# An antibody Fv against an HTH hxlR-type domain-containing protein

The starting design is an antibody Fv that meets its target, an HTH hxlR-type domain-containing protein, with both chains. Nothing here rests on measurement; all structures and effects are predicted.

Starting design: VH: QVQLVQSGAEVKKPGASVKVSCKASGYTFNDDFFHWVRQAPGQGLEWMGRIIPVAGYTKYAPRLQDRVTMTRDTSTSTVYMELSSLRSEDTAVYYCARHGNPHRYYWGQGTTVTVSS VL: DVVMTQSPLSLPVTLGQPASISCKSSQSLSKDDDFYLLNWFQQRPGQSPRRLIYWGTNRDSGVPDRFSGSGSGTDFTLKISRVEAEDVGVYYCMQHLKSPYTFGQGTRLEIK

Target: MKKTKLSSTNQVNKTYLEDVCMGAYALGIIGSRWKFSIFFYLKDRPMRFSELKQSVQGITERMLALNLTEMERDKLLTRTVFAEVPVRVVYELTPIGMALTPVWDQLGNWGMQHKDIVSEDESKSM

Structure prediction before any mutation:
Amino acid sequence: MKKTKLSSTNQVNKTYLEDVCMGAYALGIIGSRWKFSIFFYLKDRPMRFSELKQSVQGITERMLALNLTEMERDKLLTRTVFAEVPVRVVYELTPIGMALTPVWDQLGNWGMQHKDIVSEDESKSM
Amino acid sequence: QVQLVQSGAEVKKPGASVKVSCKASGYTFNDDFFHWVRQAPGQGLEWMGRIIPVAGYTKYAPRLQDRVTMTRDTSTSTVYMELSSLRSEDTAVYYCARHGNPHRYYWGQGTTVTVSS
Amino acid sequence: DVVMTQSPLSLPVTLGQPASISCKSSQSLSKDDDFYLLNWFQQRPGQSPRRLIYWGTNRDSGVPDRFSGSGSGTDFTLKISRVEAEDVGVYYCMQHLKSPYTFGQGTRLEIK
Repeated sequence: MKKTKLSSTNQVNKTYLEDVCMGAYALGIIGSRWKFSIFFYLKDRPMRFSELKQSVQGITERMLALNLTEMERDKLLTRTVFAEVPVRVVYELTPIGMALTPVWDQLGNWGMQHKDIVSEDESKSM
Repeated sequence: QVQLVQSGAEVKKPGASVKVSCKASGYTFNDDFFHWVRQAPGQGLEWMGRIIPVAGYTKYAPRLQDRVTMTRDTSTSTVYMELSSLRSEDTAVYYCARHGNPHRYYWGQGTTVTVSS
Repeated sequence: DVVMTQSPLSLPVTLGQPASISCKSSQSLSKDDDFYLLNWFQQRPGQSPRRLIYWGTNRDSGVPDRFSGSGSGTDFTLKISRVEAEDVGVYYCMQHLKSPYTFGQGTRLEIK
């Protein structure tokens, strides 16, 4: 974060930007539909890479690996490597990753409400 | 050194409530899951629920969800389990258990709760 | 709820001999032999439980290699290759596939 010497006006502006930045920050962490789907399965139990690949419809191995790497970097999950042939990897949500559950629930609720409005009001008159 | 220290034994009458504390030490409190498990005399183990201290997010066993509340105080690294409307069958040793990464699992010493007329 | 059934409930064993404890679940805990959502706990007399095995086959830190877990689908086994005096206690399996997490009834291991 940029360090500046702040006046009273600059501190008020920074506080506002931090509120907006925190929402943007969160979207930067969770703003992938693949991460929604991965979370949806991991919130119930730990899963192997192959189980996630089978469960998340339409995801490629490359996209799954990429999103899991990003989620691990962002500390939403951990991976455990089993020493075997072939190597097996298990993914499990961290406590902060699991704490996204109510956030995802609220996003889903809003999504349903928005879809209903858009579907019912296809003409003008908004 | 990791420790989970629970509050002392309690004797309660039917219909009362009990609140058991579990104080964690040894590493970051917010990095773990905390579970509550009870064991009636001469019986096996029953999972009651869990709390995620970083967010206060809870999940309860359906049999108990109307009577159990789990909370935390991050400033004291303590989780709490409160059970209301006590019955004689709630007589048990109540354990907190800490589940952390990488795959650490620690138990408190247990808290005996006796419910009797 | 997933029901966990242990057998035997009482297991007297001669010191130095192997012991085997069975656990059966009412529904499958995994599609895979090497990864299933079952834990094994040991409770020594007068003590709190201690996890021995997690995810079916993985020994927890500090657990002796004489303990091993195996199984698939709905049938699981904890084996002790050579029972020692300190192994006396009650052993529980626990599923964590779905809430509420549930334990078996326990198997009491005793030295005869």

Numbering is sequential along each chain and follows no antibody scheme. Binder residues are marked VH or VL, and the others belong to the target.

VH Phe33, Ile52, Val54 and Tyr57 cover the target's helical stretch from Pro95 to Pro102, while CDR-H3 reaches strand residues Thr78 and Thr80. VL Phe35 and Trp55 share a nonpolar patch around target Pro46 and Val90. Beside it, VL Asp32 and Asp34 form salt bridges with target Arg48 and Arg88, respectively.

## VH F33Y + VH N101T + VL L97Y

VH Phe33 lies against Thr94, Pro95 and Met98, VH Asn101 meets Thr78, and VL Leu97 grazes Asp44 and Arg45. Applied to this binder, the mutations are predicted to benefit binding, and the design becomes the incumbent, the best so far and the base for further mutations.

VH Tyr33 keeps the ring contacts and adds hydrogen bonds to the backbone of Leu93 and Thr94. VH Thr101 rests on Glu92, and VL Tyr97 lies along Arg45 with a backbone hydrogen bond. These gains plausibly outweigh the lost salt bridge to Arg88, though no single mutation can be credited.

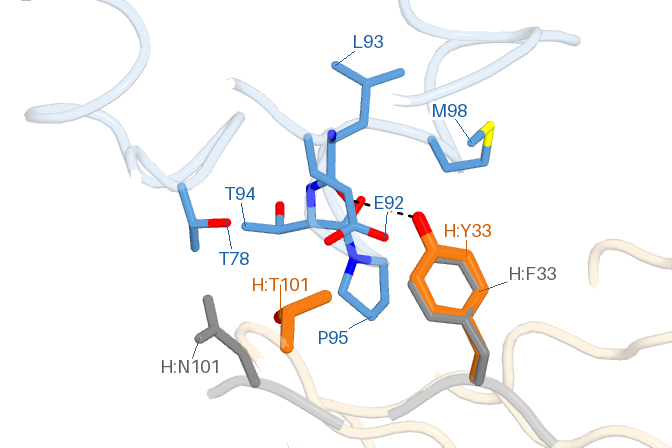
VH F33Y + VH N101T by target Thr78, Glu92, Leu93, Thr94, Pro95 and Met98, with old side chains gray, new ones orange and target residues blue. Each close-up shows one of several predicted models, with close polar atoms joined by dashes; a bond that most other predictions lack is treated as absent in the text.

## VH D32V + VL F35D

VH Asp32 only brushes Pro95, whereas VL Phe35 sits among Pro46, Arg48 and Val90. Under these mutations, predicted binding is worse, and the incumbent stays.

VH Val32 remains peripheral. VL Asp35 forms salt bridges with Arg48 and Arg88, but leaves Pro46 and Val90 and approaches the like-charged Glu51. VL Tyr97 also loses its hydrogen bond. Charge pairing seems a poor substitute for a ring covering nonpolar surface.

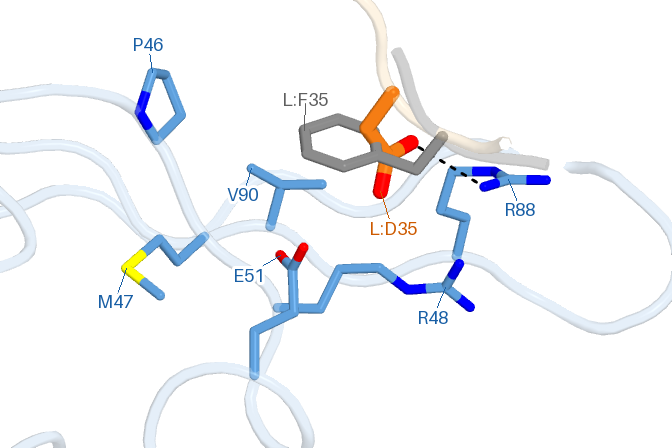
VL F35D with target Pro46, Arg48, Glu51, Arg88 and Val90.

## VH I52V + VH T58A

In CDR-H2, VH Ile52 touches Pro95 and Met98, and VH Thr58 has no lasting target contact. This variant's modelled engagement likely intensifies, and both mutations are carried forward.

VH Val52 keeps the same partners, VH Ala58 stays off the target, and VL Asp32 gains a backbone hydrogen bond to Glu51. Smaller side chains may let the Fv settle better, but the local contacts do not explain the gain.

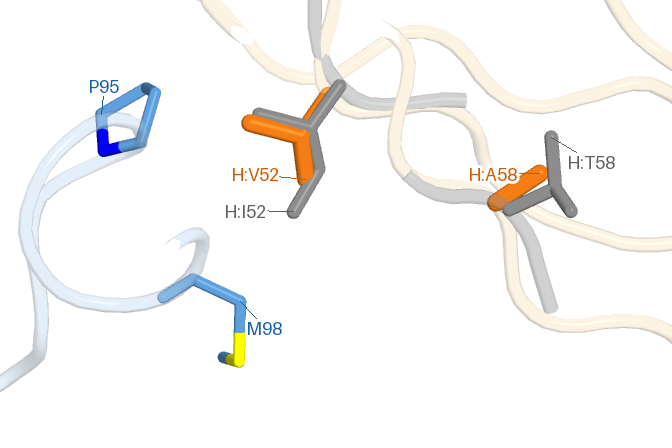
VH I52V + VH T58A with target Pro95 and Met98.

## VH A55Y + VL Y97W

VH Ala55 just reaches Ala99, and VL Tyr97 lies along Arg45. What the pair does, basically, is reduce predicted binding, so it is dropped.

VH Tyr55 contacts target Ala99 and Pro102, and VL Trp97 preserves the Arg45 interactions, but VL Asp32 loses its bond to Glu51. The added bulk may shift the Fv unfavorably even as it creates contacts.

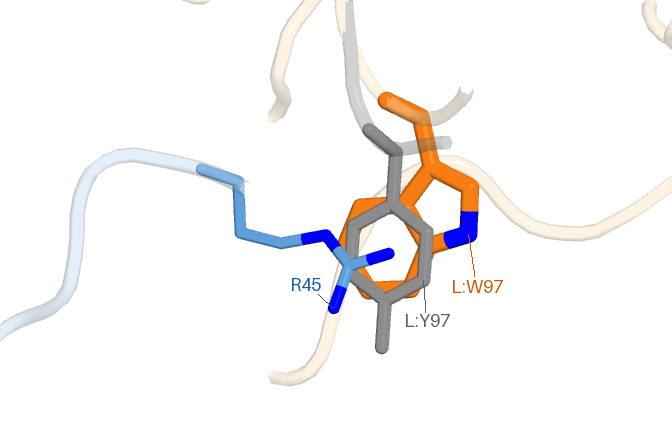
VL Y97W beside target Arg45.

## VH V54I + VL D32I

VH Val54 rests on Pro95 and Ile96. VL Asp32 pairs with Arg48 and hydrogen-bonds to Ser50 and Glu51, close to the latter's negative charge. After these mutations, the binder is expected to hold on about as tightly as the incumbent, which stays.

VH Ile54 keeps the same partners. VL Ile32 leans on Ser50 and Glu51 without the polar bonds, and VH His103 gains a hydrogen bond to Thr80. Relief of charge repulsion may help offset the lost bonds.

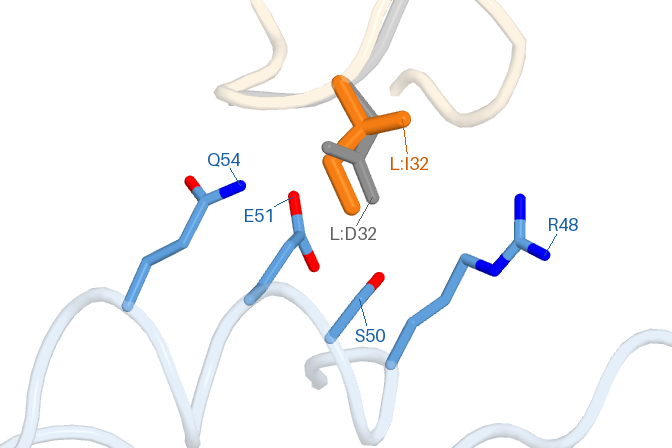
VL D32I with target Arg48, Ser50, Glu51 and Gln54.

## VH Y33W + VL D34N

VH Tyr33 bonds to the backbone of Leu93 and Thr94, and VL Asp34 now pairs with Arg48. Applied to the incumbent, these mutations are predicted to be detrimental to binding and are not kept.

VH Trp33 still covers Pro95 and Met98 but loses the backbone bonds, and neutral VL Asn34 merely skims Arg88. VH Thr101 also leaves Glu92. Losing either the tyrosine hydroxyl or the salt bridge could account for the decline.

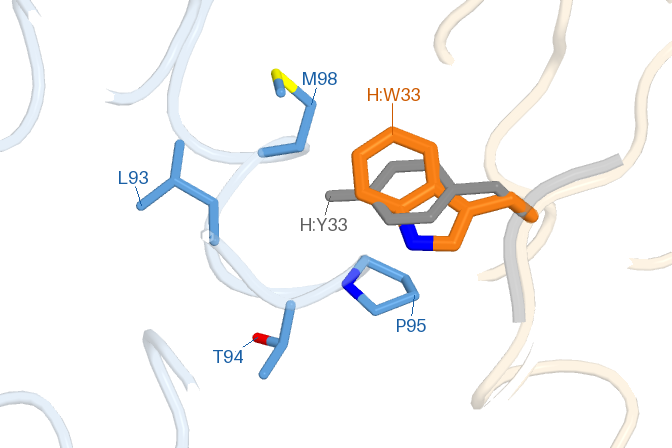
VH Y33W with target Leu93, Thr94, Pro95 and Met98.

## VH H103K + VL H96T

Both histidines are marginal in the incumbent, VH His103 near Thr80 and VL His96 near Arg45. Under these mutations, computed binding is better, and the design becomes the incumbent.

VH Lys103 has no stable target partner, and VL Thr96 remains marginal. The benefit may be indirect: VH Thr101 gains hydrogen bonds to Thr78 and VH Tyr57 reaches Met98, although VL Lys31 loses a hydrogen bond to Ser55.

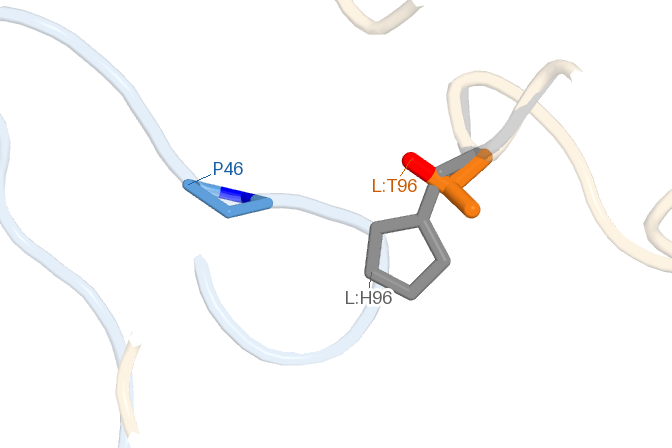
VL H96T near target Pro46.

## VH D32N + VH R50L + VH Y57V

VH Asp32 borders Pro95, VH Arg50 touches Met98, and VH Tyr57 spans target Met98, Thr101 and Pro102. This variant's predicted engagement likely fades, leaving the incumbent in place.

VH Asn32 stays peripheral, VH Leu50 falls out of contact, and VH Val57 retains only target Pro102. Reduced coverage of the helix probably costs more than is gained from new polar contacts, including a salt bridge from VH Lys103 to Glu92.

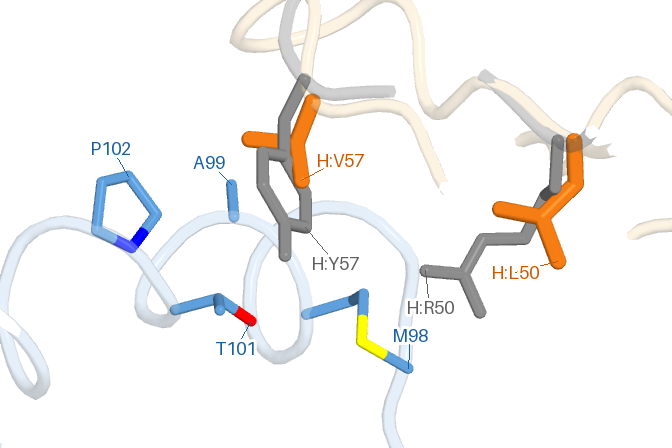
VH Y57V + VH R50L with target Met98, Ala99, Thr101 and Pro102.

## VH V54L + VL F35Y

VH Val54 contacts Pro95 and Ile96, while VL Phe35 covers Pro46, Arg48 and Val90. After these mutations, the modelled binder holds on more loosely than the incumbent, and neither is retained.

VH Leu54 trades Pro95 for Ala99, and VL Tyr35 trades Pro46 for Arg88. Each conservative change gives up a proline contact, which suggests that close fit matters more here than the polar bonds CDR-L1 regains.

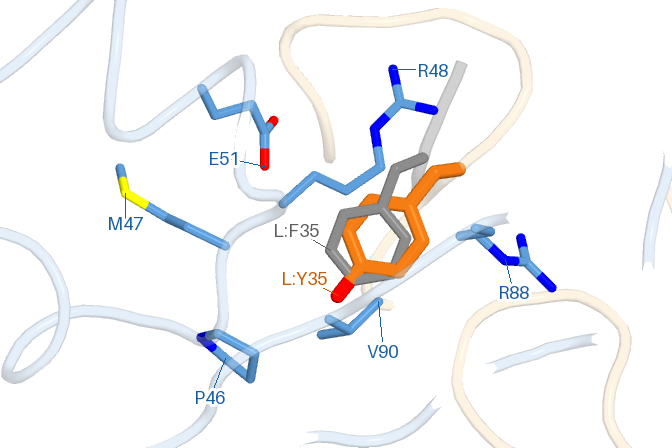
VL F35Y with target Pro46, Arg48, Arg88 and Val90.

## VH D32L + VL Y97E

VH Asp32 hardly meets Pro95, while VL Tyr97 lies against Arg45 and bonds to it. What these mutations do is sharply reduce predicted binding, and the incumbent stays.

The design cannot be placed reliably on the target, so its contacts are unknown. One possibility is that glutamate, despite its complementary charge, cannot replace the flat surface that tyrosine offers Arg45.

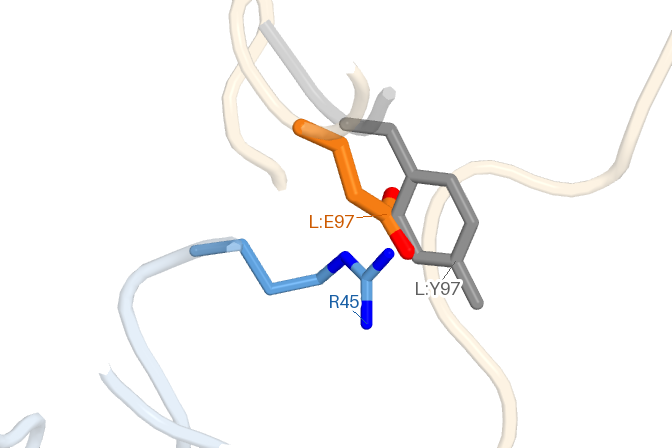
VL Y97E near target Arg45, with the variant laid onto the incumbent's pose.

## VH V52I + VL F35E + VL W55Y

VH Val52 touches Pro95 and Met98. VL Phe35 and Trp55 share target Pro46 and Val90, the former also reaching Arg48 and the latter Phe82 and Glu92. Applied together, the mutations are predicted to be strongly detrimental to binding and are discarded.

VH Ile52 adds Ala99, but VL Glu35 disengages. VL Tyr55 keeps Phe82 and Val90 and hydrogen-bonds to Glu92, yet misses Pro46. Uncovering that proline at both positions is a likely cause, perhaps compounded by the loss of VL Tyr97's bond to Arg45.

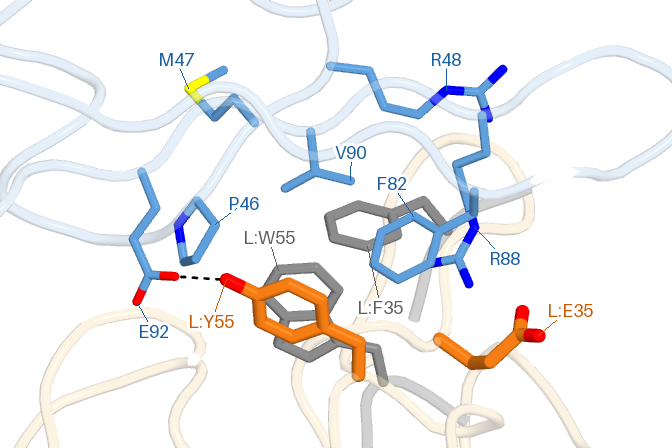
VL W55Y + VL F35E with target Pro46, Arg48, Phe82, Val90 and Glu92.

## VH R50K + VH Y57V + VH T101V

VH Arg50 and Tyr57 cover the target helix around Met98, while VH Thr101 bonds to Thr78 and touches Glu92. Under these mutations, predicted binding is far worse, and the incumbent stands.

VH Lys50 scarcely reaches Met98, and VH Val57 loses the helix. VH Val101 resembles threonine in shape and keeps Glu92, but lacks the hydroxyl and no longer bonds to Thr78. VL Phe35 also slips off Pro46. Weakening several patches at once may explain the size of the drop.

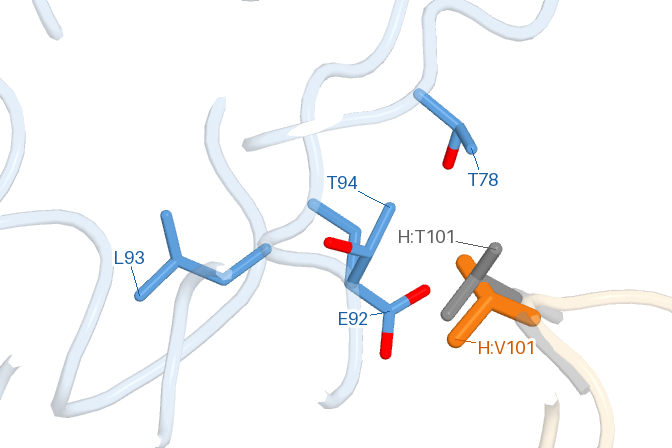
VH T101V with target Thr78, Glu92, Leu93 and Thr94.

## VL D34E + VL N58E

VL Asp34 pairs with Arg48, and VL Asn58 in CDR-L2 rests on Phe82. This variant's computed engagement likely remains steady, so the incumbent is kept.

VL Glu34 preserves the salt bridge, suggesting that either acid serves. VL Glu58 keeps Phe82 but nears Glu84, where repulsion may cancel gains such as a salt bridge from VL Asp32 to Arg48.

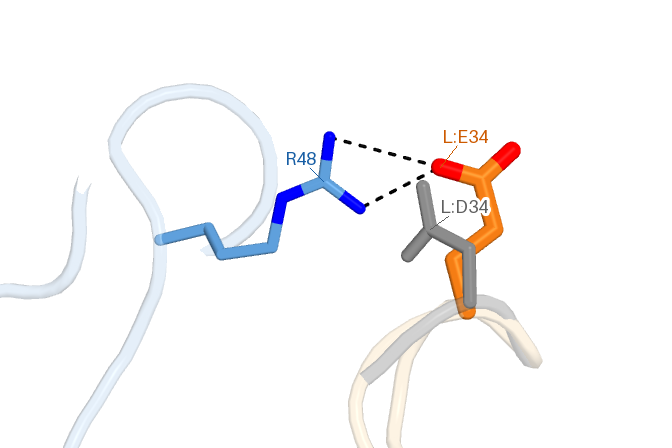
VL D34E beside target Arg48.

## VH N30F + VL T96S

VH Asn30 and VL Thr96 make only glancing contact with Pro95 and Arg45, respectively. After these mutations, the binder is predicted to hold on about as tightly as the incumbent, which stays.

VH Phe30 and VL Ser96 remain just as peripheral, which probably explains the lack of effect.

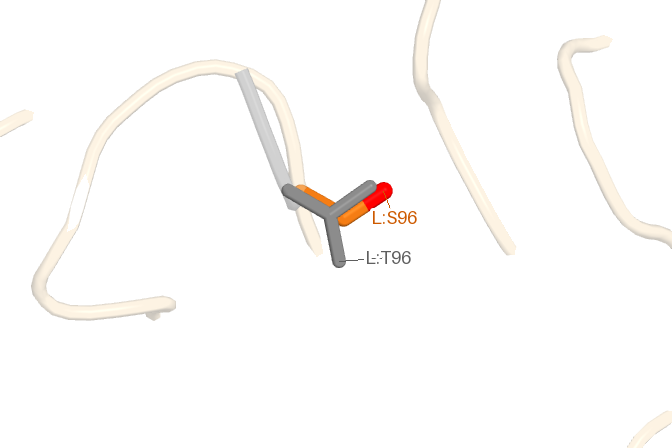
VL T96S, with no target residue close enough to draw.

## The resulting design and what the target favors

The best design carries VH F33Y + I52V + T58A + N101T + H103K and VL H96T + L97Y. It is predicted to bind far better than the start, and its interface is modelled with confidence.

Final design: VH: QVQLVQSGAEVKKPGASVKVSCKASGYTFNDDYFHWVRQAPGQGLEWMGRIVPVAGYAKYAPRLQDRVTMTRDTSTSTVYMELSSLRSEDTAVYYCARHGTPKRYYWGQGTTVTVSS VL: DVVMTQSPLSLPVTLGQPASISCKSSQSLSKDDDFYLLNWFQQRPGQSPRRLIYWGTNRDSGVPDRFSGSGSGTDFTLKISRVEAEDVGVYYCMQTYKSPYTFGQGTRLEIK

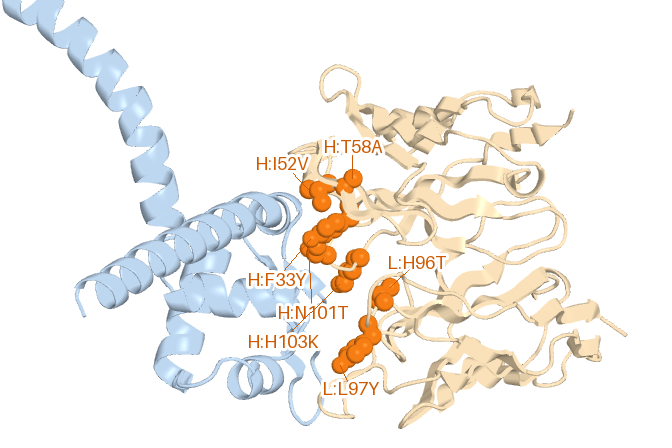
The final complex, with the target pale blue, the binder pale orange and side chains that differ from the start as orange spheres.

Mutations always come in groups here, so preferences at single positions are inferences. Along the target helix, the predictions favor VH Tyr33 for its ring and its bonds to the adjoining backbone, compact branched residues at VH 52 and 54, and the reach of VH Arg50 and Tyr57. At target Thr78, they favor a small hydrogen-bonding residue, VH Thr101.

In VL, they favor Phe35 and Trp55 over target Pro46 and Val90, Tyr97 against target Arg45, and an acid at position 34 facing target Arg48. VL 32, VL 58 and VH 30 appear more tolerant.

The predictions disfavor designs with acids at VL 35 or 97, tryptophan in place of tyrosine at VH 33 or VL 97, or valine at VH 57. Overall, they favor keeping target Pro46, Pro95 and Met98 covered over trading that fit for new salt bridges.